A leucine in the middle of a helix anchored the site on this target, a bacterial SIS domain-containing protein. It lay within a hydrophobic strip, bordered by lysines and glutamates and ending in a polar patch of serines. The starting design, a 94-residue minibinder, covered the strip with its first helix and its third and fourth strands. All structures and outcomes described here were computed, and none was checked by experiment.

Target sequence: MVDFPIVNFAENDFASDSNQLILYLLIFKLLNKNGDFPNYEAFASQLEVLPEKLIEAKEQFEVKAEAFALAYKDEPYHMVVGSGNTWGRAYSYAMCVLEEMQWIKTKSIHAAEFFHGTLELVEEDTSMILLKGEDETRRLMERVERFAEQYTKKLTVIDTREYKLEGISEKFRKYLSPIIISTLLQRISVHLEDKRNHSLDTRRYYRTVPY

Starting binder sequence: MIPPIDIDVNLGDVTSDDEFEAEMIKPVARVLDEIFDILDDDDGEVTIYMFTITLSNEKLNREEKVILIFVRSEDSDRWDVYVYIYERDLDDDQ

Backbone model:
Amino acid sequence: MVDFPIVNFAENDFASDSNQLILYLLIFKLLNKNGDFPNYEAFASQLEVLPEKLIEAKEQFEVKAEAFALAYKDEPYHMVVGSGNTWGRAYSYAMCVLEEMQWIKTKSIHAAEFFHGTLELVEEDTSMILLKGEDETRRLMERVERFAEQYTKKLTVIDTREYKLEGISEKFRKYLSPIIISTLLQRISVHLEDKRNHSLDTRRYYRTVPY
Amino acid sequence: MIPPIDIDVNLGDVTSDDEFEAEMIKPVARVLDEIFDILDDDDGEVTIYMFTITLSNEKLNREEKVILIFVRSEDSDRWDVYVYIYERDLDDDQ
């Protein structure tokens, strides 16, 4: 039996598609060896088609990603909401892309905590980005969505269920929400870089000055 | 106890980062199967295995390294697994 402790390096690259795919294969292989995931061979086999299906998801999202970047190119603040397995993506996108690469102020928040104070920050002109995944916490995102639909005009919902991923069994979909979200958010990053004329590589301080 | 085991995976004719990610799945799954076969065949003599998986493509000048360290548990016939993924910024990949 193999236990799986993960040691993250002090790198900002958790969201790399290759790293995510490697970790999926490793984690699920480990679970399979322990008898906790008997469907590993089917899962691993279906992952072989996933990169092609993620390209199709990017193509499907492209118009919306460009429209977002155009509409929000001058937006000074985004609240990014995730839950369960999309929380890490909300956290990392807000910090590493919007703040670090684009110099836009953000707040990331888990849907389970949103109603314990953060809701008070929402006004009619507050931009909210919701990352809806397919794990058991999806209903928490639906609650935030219903609130946001009533109280802000600037709501963006990225919902993994809108992307079919033909060849991927329904029972495996919940595990893939993070990769789908990362893939779609990358399209927003590219269009923000373009519409804001602000390179994703531009930095004031990070790895350019001592601290 | 034993020297690190290096596993090189050359991804051949890929022309984009998306293709790299698509083409790595099957080889990585196969490599993981082989690693676990080595661990299953171990007769208790080795207390630490270290595997370095290098995924590479010359055309993209891209390289990913995954270090897996398996440490035999004192309390049971189990392995504790430590994973290190070396992913560089694309501009640091050179």

Following I25L/A29P, the binder was predicted to bind about as strongly as before, and the changes were dropped. In the binder's first helix, I25 had rested against target L21, L47, E48 and P51. The pose shifted, and the new leucine met S18 and L21, while the proline kept alanine's contact with the central leucine, target L25, and added A44. Binder E21 gained hydrogen bonds to target S16 and S18 as binder R62 lost its bond to S18, so gains and losses may have cancelled.

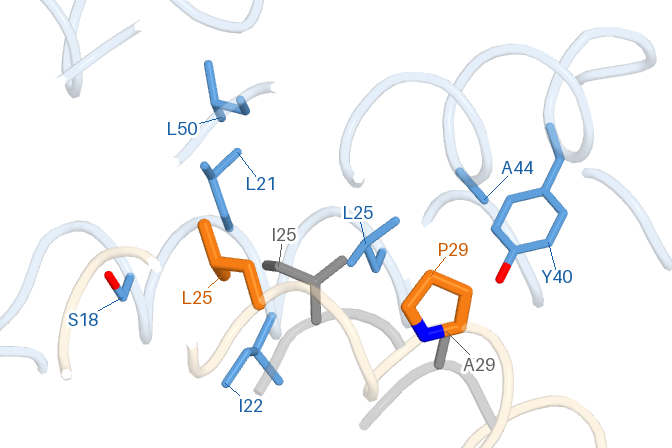
I25L/A29P near target S18, L21, L25 and A44, with old side chains in gray, new ones in orange and target residues in blue. Here and below, any dashes link polar atoms that lie close in one sampled model; the text follows the consensus of the predictions, so the two can differ.

The model suggested that E87P left affinity about where it was, and the starting design stayed. On the fourth strand, binder E87 had hydrogen-bonded to target S16 but sat close to the like charge of D13. Proline made no lasting contact, perhaps shedding an attraction and a repulsion together.

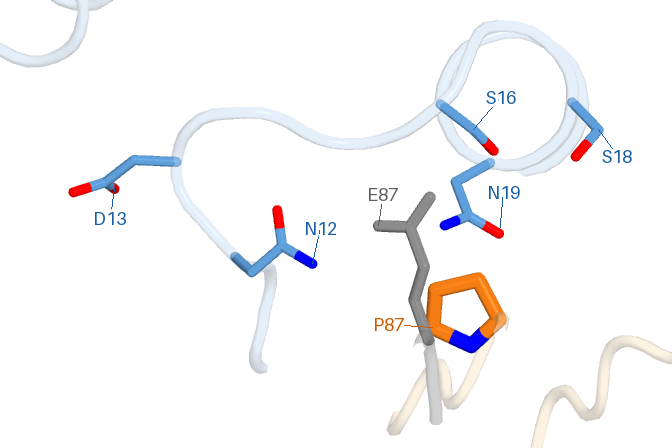
E87P near target D13 and S16.

The F70V/D80Q variant roughly matched the best design so far in predicted binding and was not kept. Binder position 70, on the third strand, had no stable contact with either side chain. On the fourth strand, glutamine removed a negative charge beside target D3 but only grazed that residue. Binder R78 also lost its salt bridge to D3, possibly offsetting the relief.

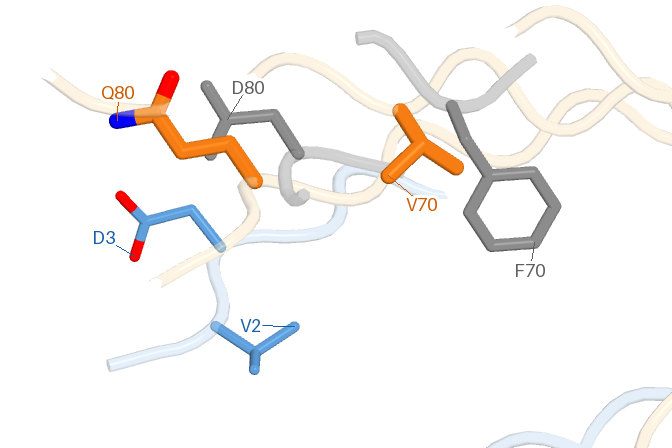
F70V/D80Q near target V2 and D3.

Following L55V/F70L, the binder was predicted to bind more weakly. Binder L55, on the second strand, had only brushed target I22, and F70 had no regular partner on the target. The variant could not be placed reliably, and these sparse contacts did not explain the loss.

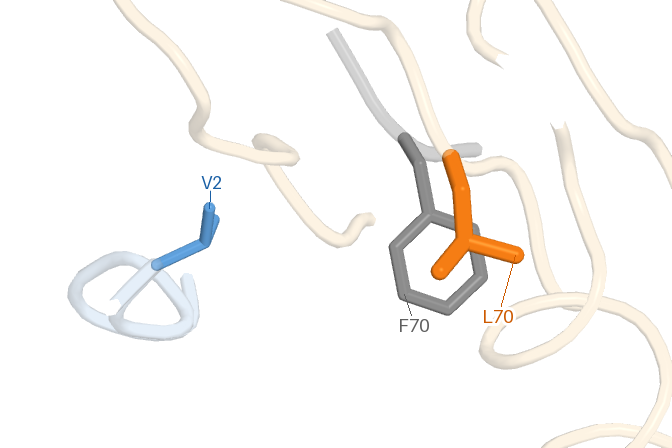
F70L near target V2.

The model suggested that F36Y/D77N lowered affinity. Binder F36, in the first helix, had nestled among target L26, K29, L30 and K33, whereas the loop residue D77 made no persistent contact. Leucines and the hydrocarbon stems of lysines suit a plain aromatic ring and might accommodate a hydroxyl poorly. With paired changes and no dependable pose, that remained an inference.

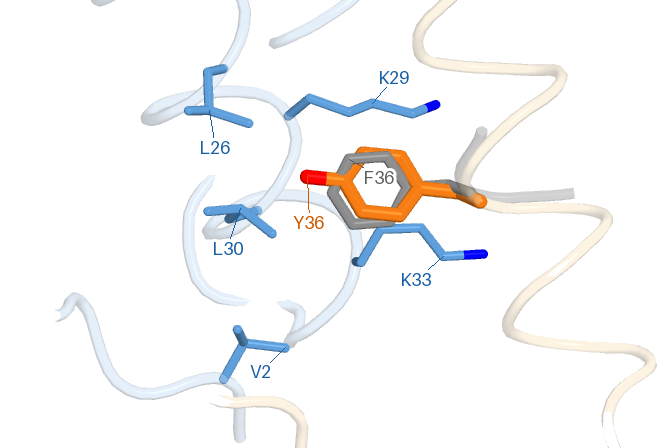
F36Y among target L26, K29, L30 and K33.

Against the best design so far, F36Y/D40Y was computed to bind more weakly. This round repeated the tyrosine at 36 and removed the charge with which binder D40, one helical turn along, had paired with target K33. Again no clear pose emerged. The shared F36Y was a natural suspect, although it was never tried alone.

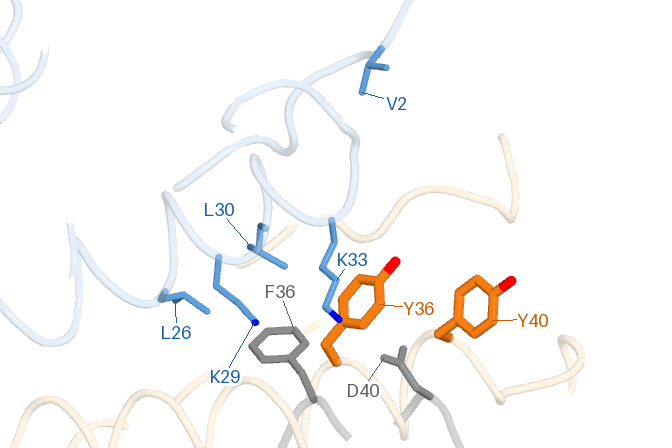
F36Y/D40Y near target L26, K29, L30 and K33.

Following L32M, predicted binding was weaker, and the starting design still stood. Binder L32 had pressed from the first helix onto target L25 and L26, in the heart of the strip. Methionine is also hydrophobic, yet it left the pose uncertain, suggesting that this spot preferred leucine's compact branch to a longer, flexible chain.

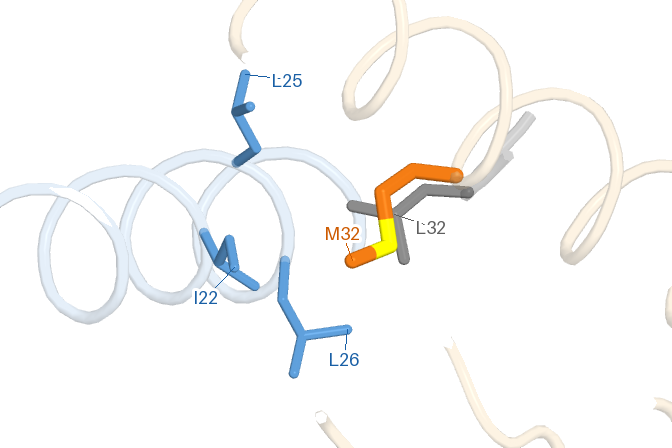
L32M near target I22, L25 and L26.

The model suggested that I25L/A29R raised affinity, and both changes were carried forward. Binder A29 had simply touched target L25. Arginine reached the acidic border, forming salt bridges with target E41 and E48, hydrogen-bonding to S45 and the E41 backbone, and lying against A44. The binder's new leucine traded isoleucine's contact with target L47 for one with target L25. Because I25L had brought no gain alongside proline, arginine was the likelier source of the improvement.

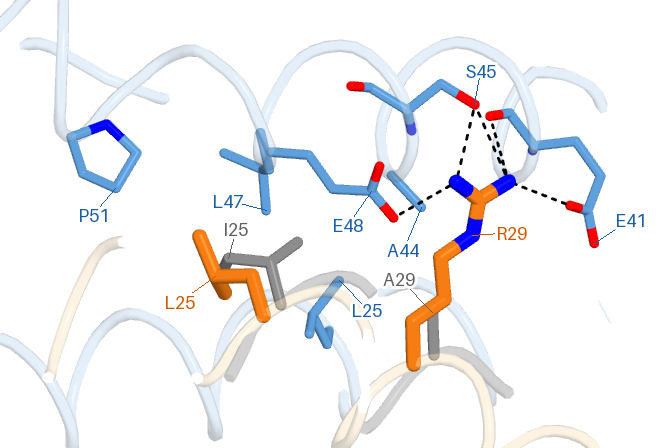
I25L/A29R near target L25, E41, S45, E48 and P51.

Compared with that new best design, A22S/D89R was predicted to bind far more tightly, and it took over. In the binder's helix, serine touched target P51 just as alanine had, while position 89 on the fourth strand had no steady partner before or after. Binder I85 gained packing against target I22, but the contacts did not account for so large a gain or show which change caused it.

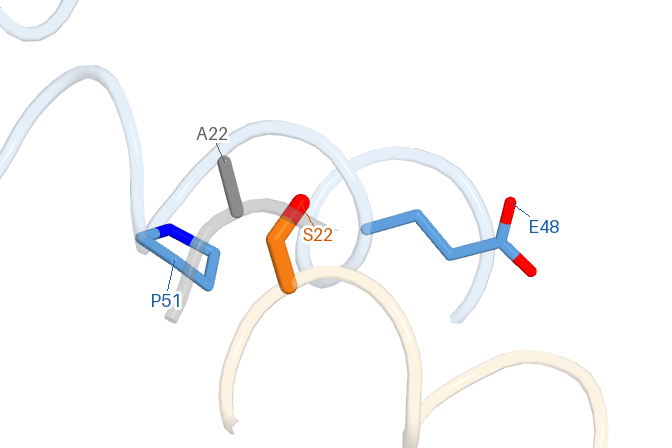
A22S near target E48 and P51.

Following R29L/R89F, the binder was expected to bind far more weakly, and both arginines were retained. The variant had no trustworthy pose. Leucine at binder position 29 could not supply the salt bridges to target E41 and E48 or the hydrogen bond to S45, a plausible cause. Replacing R89 might also have mattered, despite its lack of regular contacts.

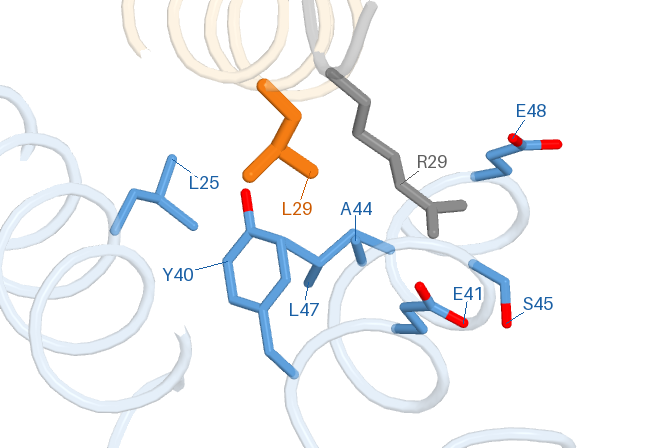
R29L near target E41, A44, S45 and E48.

The model suggested that R29A/E87R left affinity far lower, with no settled pose. Alanine gave up the same salt bridges, and arginine replaced the binder glutamate that had bonded to target S16. This again pointed to the value of binder R29, although the starting design had docked with alanine there, so E87R could have shared the blame.

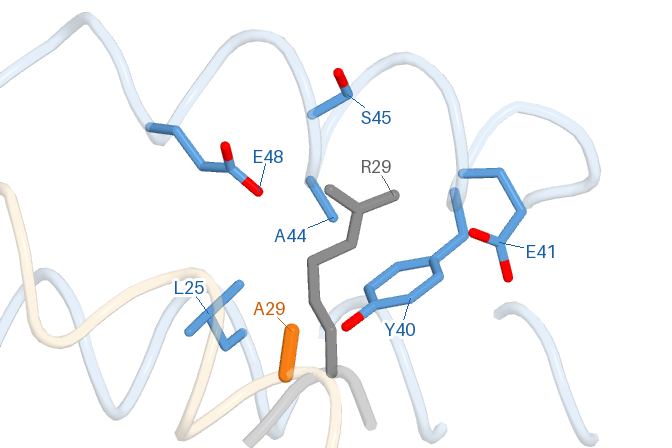
R29A near target E41, S45 and E48.

Set against the best design so far, the L25V variant bound more tightly in the prediction and was adopted. The binder's leucine had been touching target L21, E48 and P51. Valine kept L21 and E48, let go of P51, and engaged target L25 and L47. The original isoleucine had also reached L47, so branching close to the backbone may have suited this hydrophobic recess.

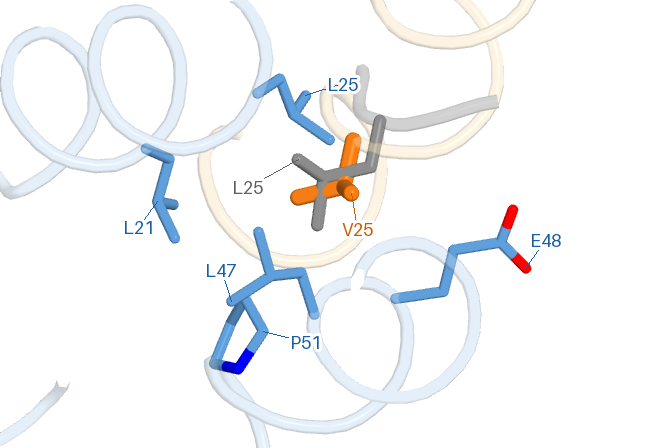
Binder L25V among target L21, L25, L47, E48 and P51.

Following E87Q, modelled binding was about as strong as before, and glutamate stayed. Glutamine preserved the hydrogen bond to target S16, packed against N12 and F14, and paired its backbone with those of E11 and D13. A fuller set of contacts along this stretch thus brought no clear predicted benefit.

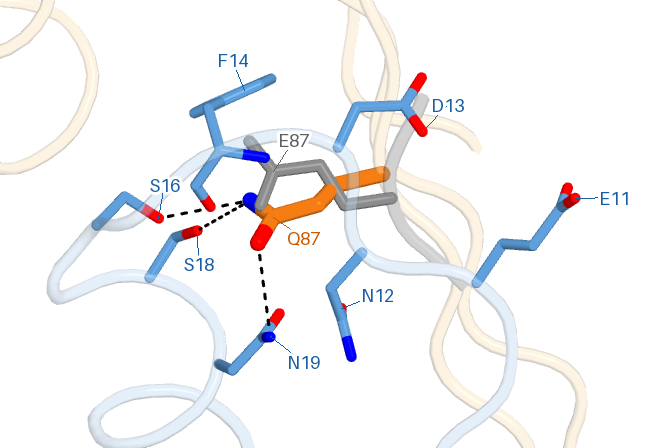
E87Q near target E11, N12, D13, F14 and S16.

The model suggested that V25L/E64T reduced affinity, and the pair was discarded. Restoring leucine gave up target L25 and L47 in exchange for P51. On the third strand, binder E64 had hydrogen-bonded to target S18, whereas threonine merely skimmed N19 and I22. New packing elsewhere against target F4 apparently did not compensate. The result agreed with the earlier preference for valine, leaving the effect of E64T unresolved.

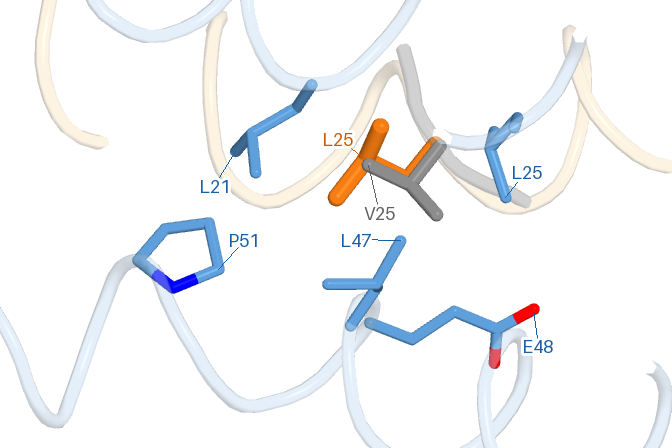
Binder V25L among target L21, L25, L47, E48 and P51.

The R62A/I85V variant fell below the best design so far in predicted affinity. Alanine on the binder's third strand abolished R62's hydrogen bonds to target S16 and S18. On the fourth, the shorter valine kept target N19 but lost I22 and L23, and a backbone hydrogen bond with A10 gave way to one with N12. Either the polar or the hydrophobic loss could have been responsible.

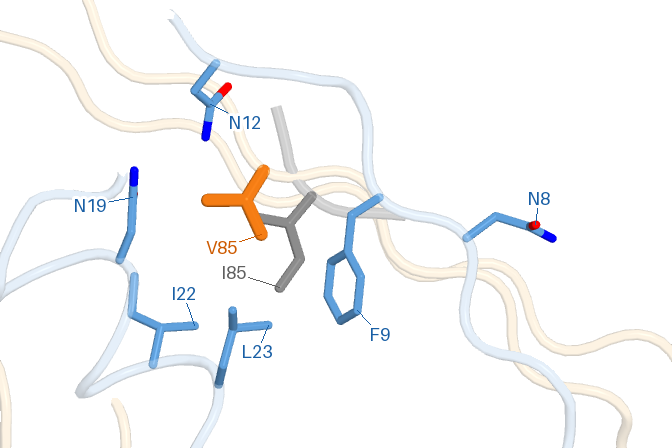
I85V near target N12, N19, I22 and L23.

The best design overall carried A22S/I25V/A29R/D89R. It was predicted to bind far better than the starting design, with a confidently modelled interface.

Final binder sequence: MIPPIDIDVNLGDVTSDDEFESEMVKPVRRVLDEIFDILDDDDGEVTIYMFTITLSNEKLNREEKVILIFVRSEDSDRWDVYVYIYERRLDDDQ

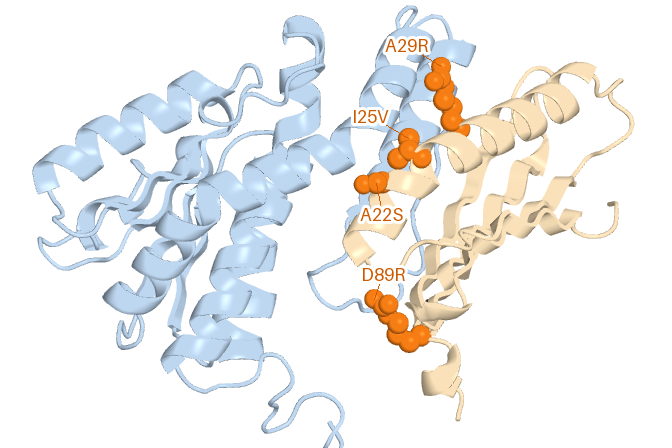
The final complex, with the target in pale blue, the binder in pale orange and the side chains of A22S/I25V/A29R/D89R as orange spheres.

The predictions favored a binder that covered the target's hydrophobic strip with closely fitting nonpolar side chains: M24, V25, V28, L32 and F36 from the helix, and V66, V83 and I85 from the strands. Shape mattered, with valine preferred to leucine at 25 and leucine to methionine at 32. Complementary charges lined the border, notably binder R29 between target E41 and E48, along with binder D18, D33 and D40 opposite target K58, K29 and K33. Binder E21, R62, E64 and E87 supplied hydrogen bonds to target S16 and S18. Binder S22 and R89 were favored as a pair, for reasons the contacts did not reveal.

The changes to avoid, though seen only in combinations, were removing arginine at 29, putting tyrosine at 36, shortening 62 and 85 together, and L55V/F70L. Removing like charges at binder positions 80 and 87 brought no predicted gain.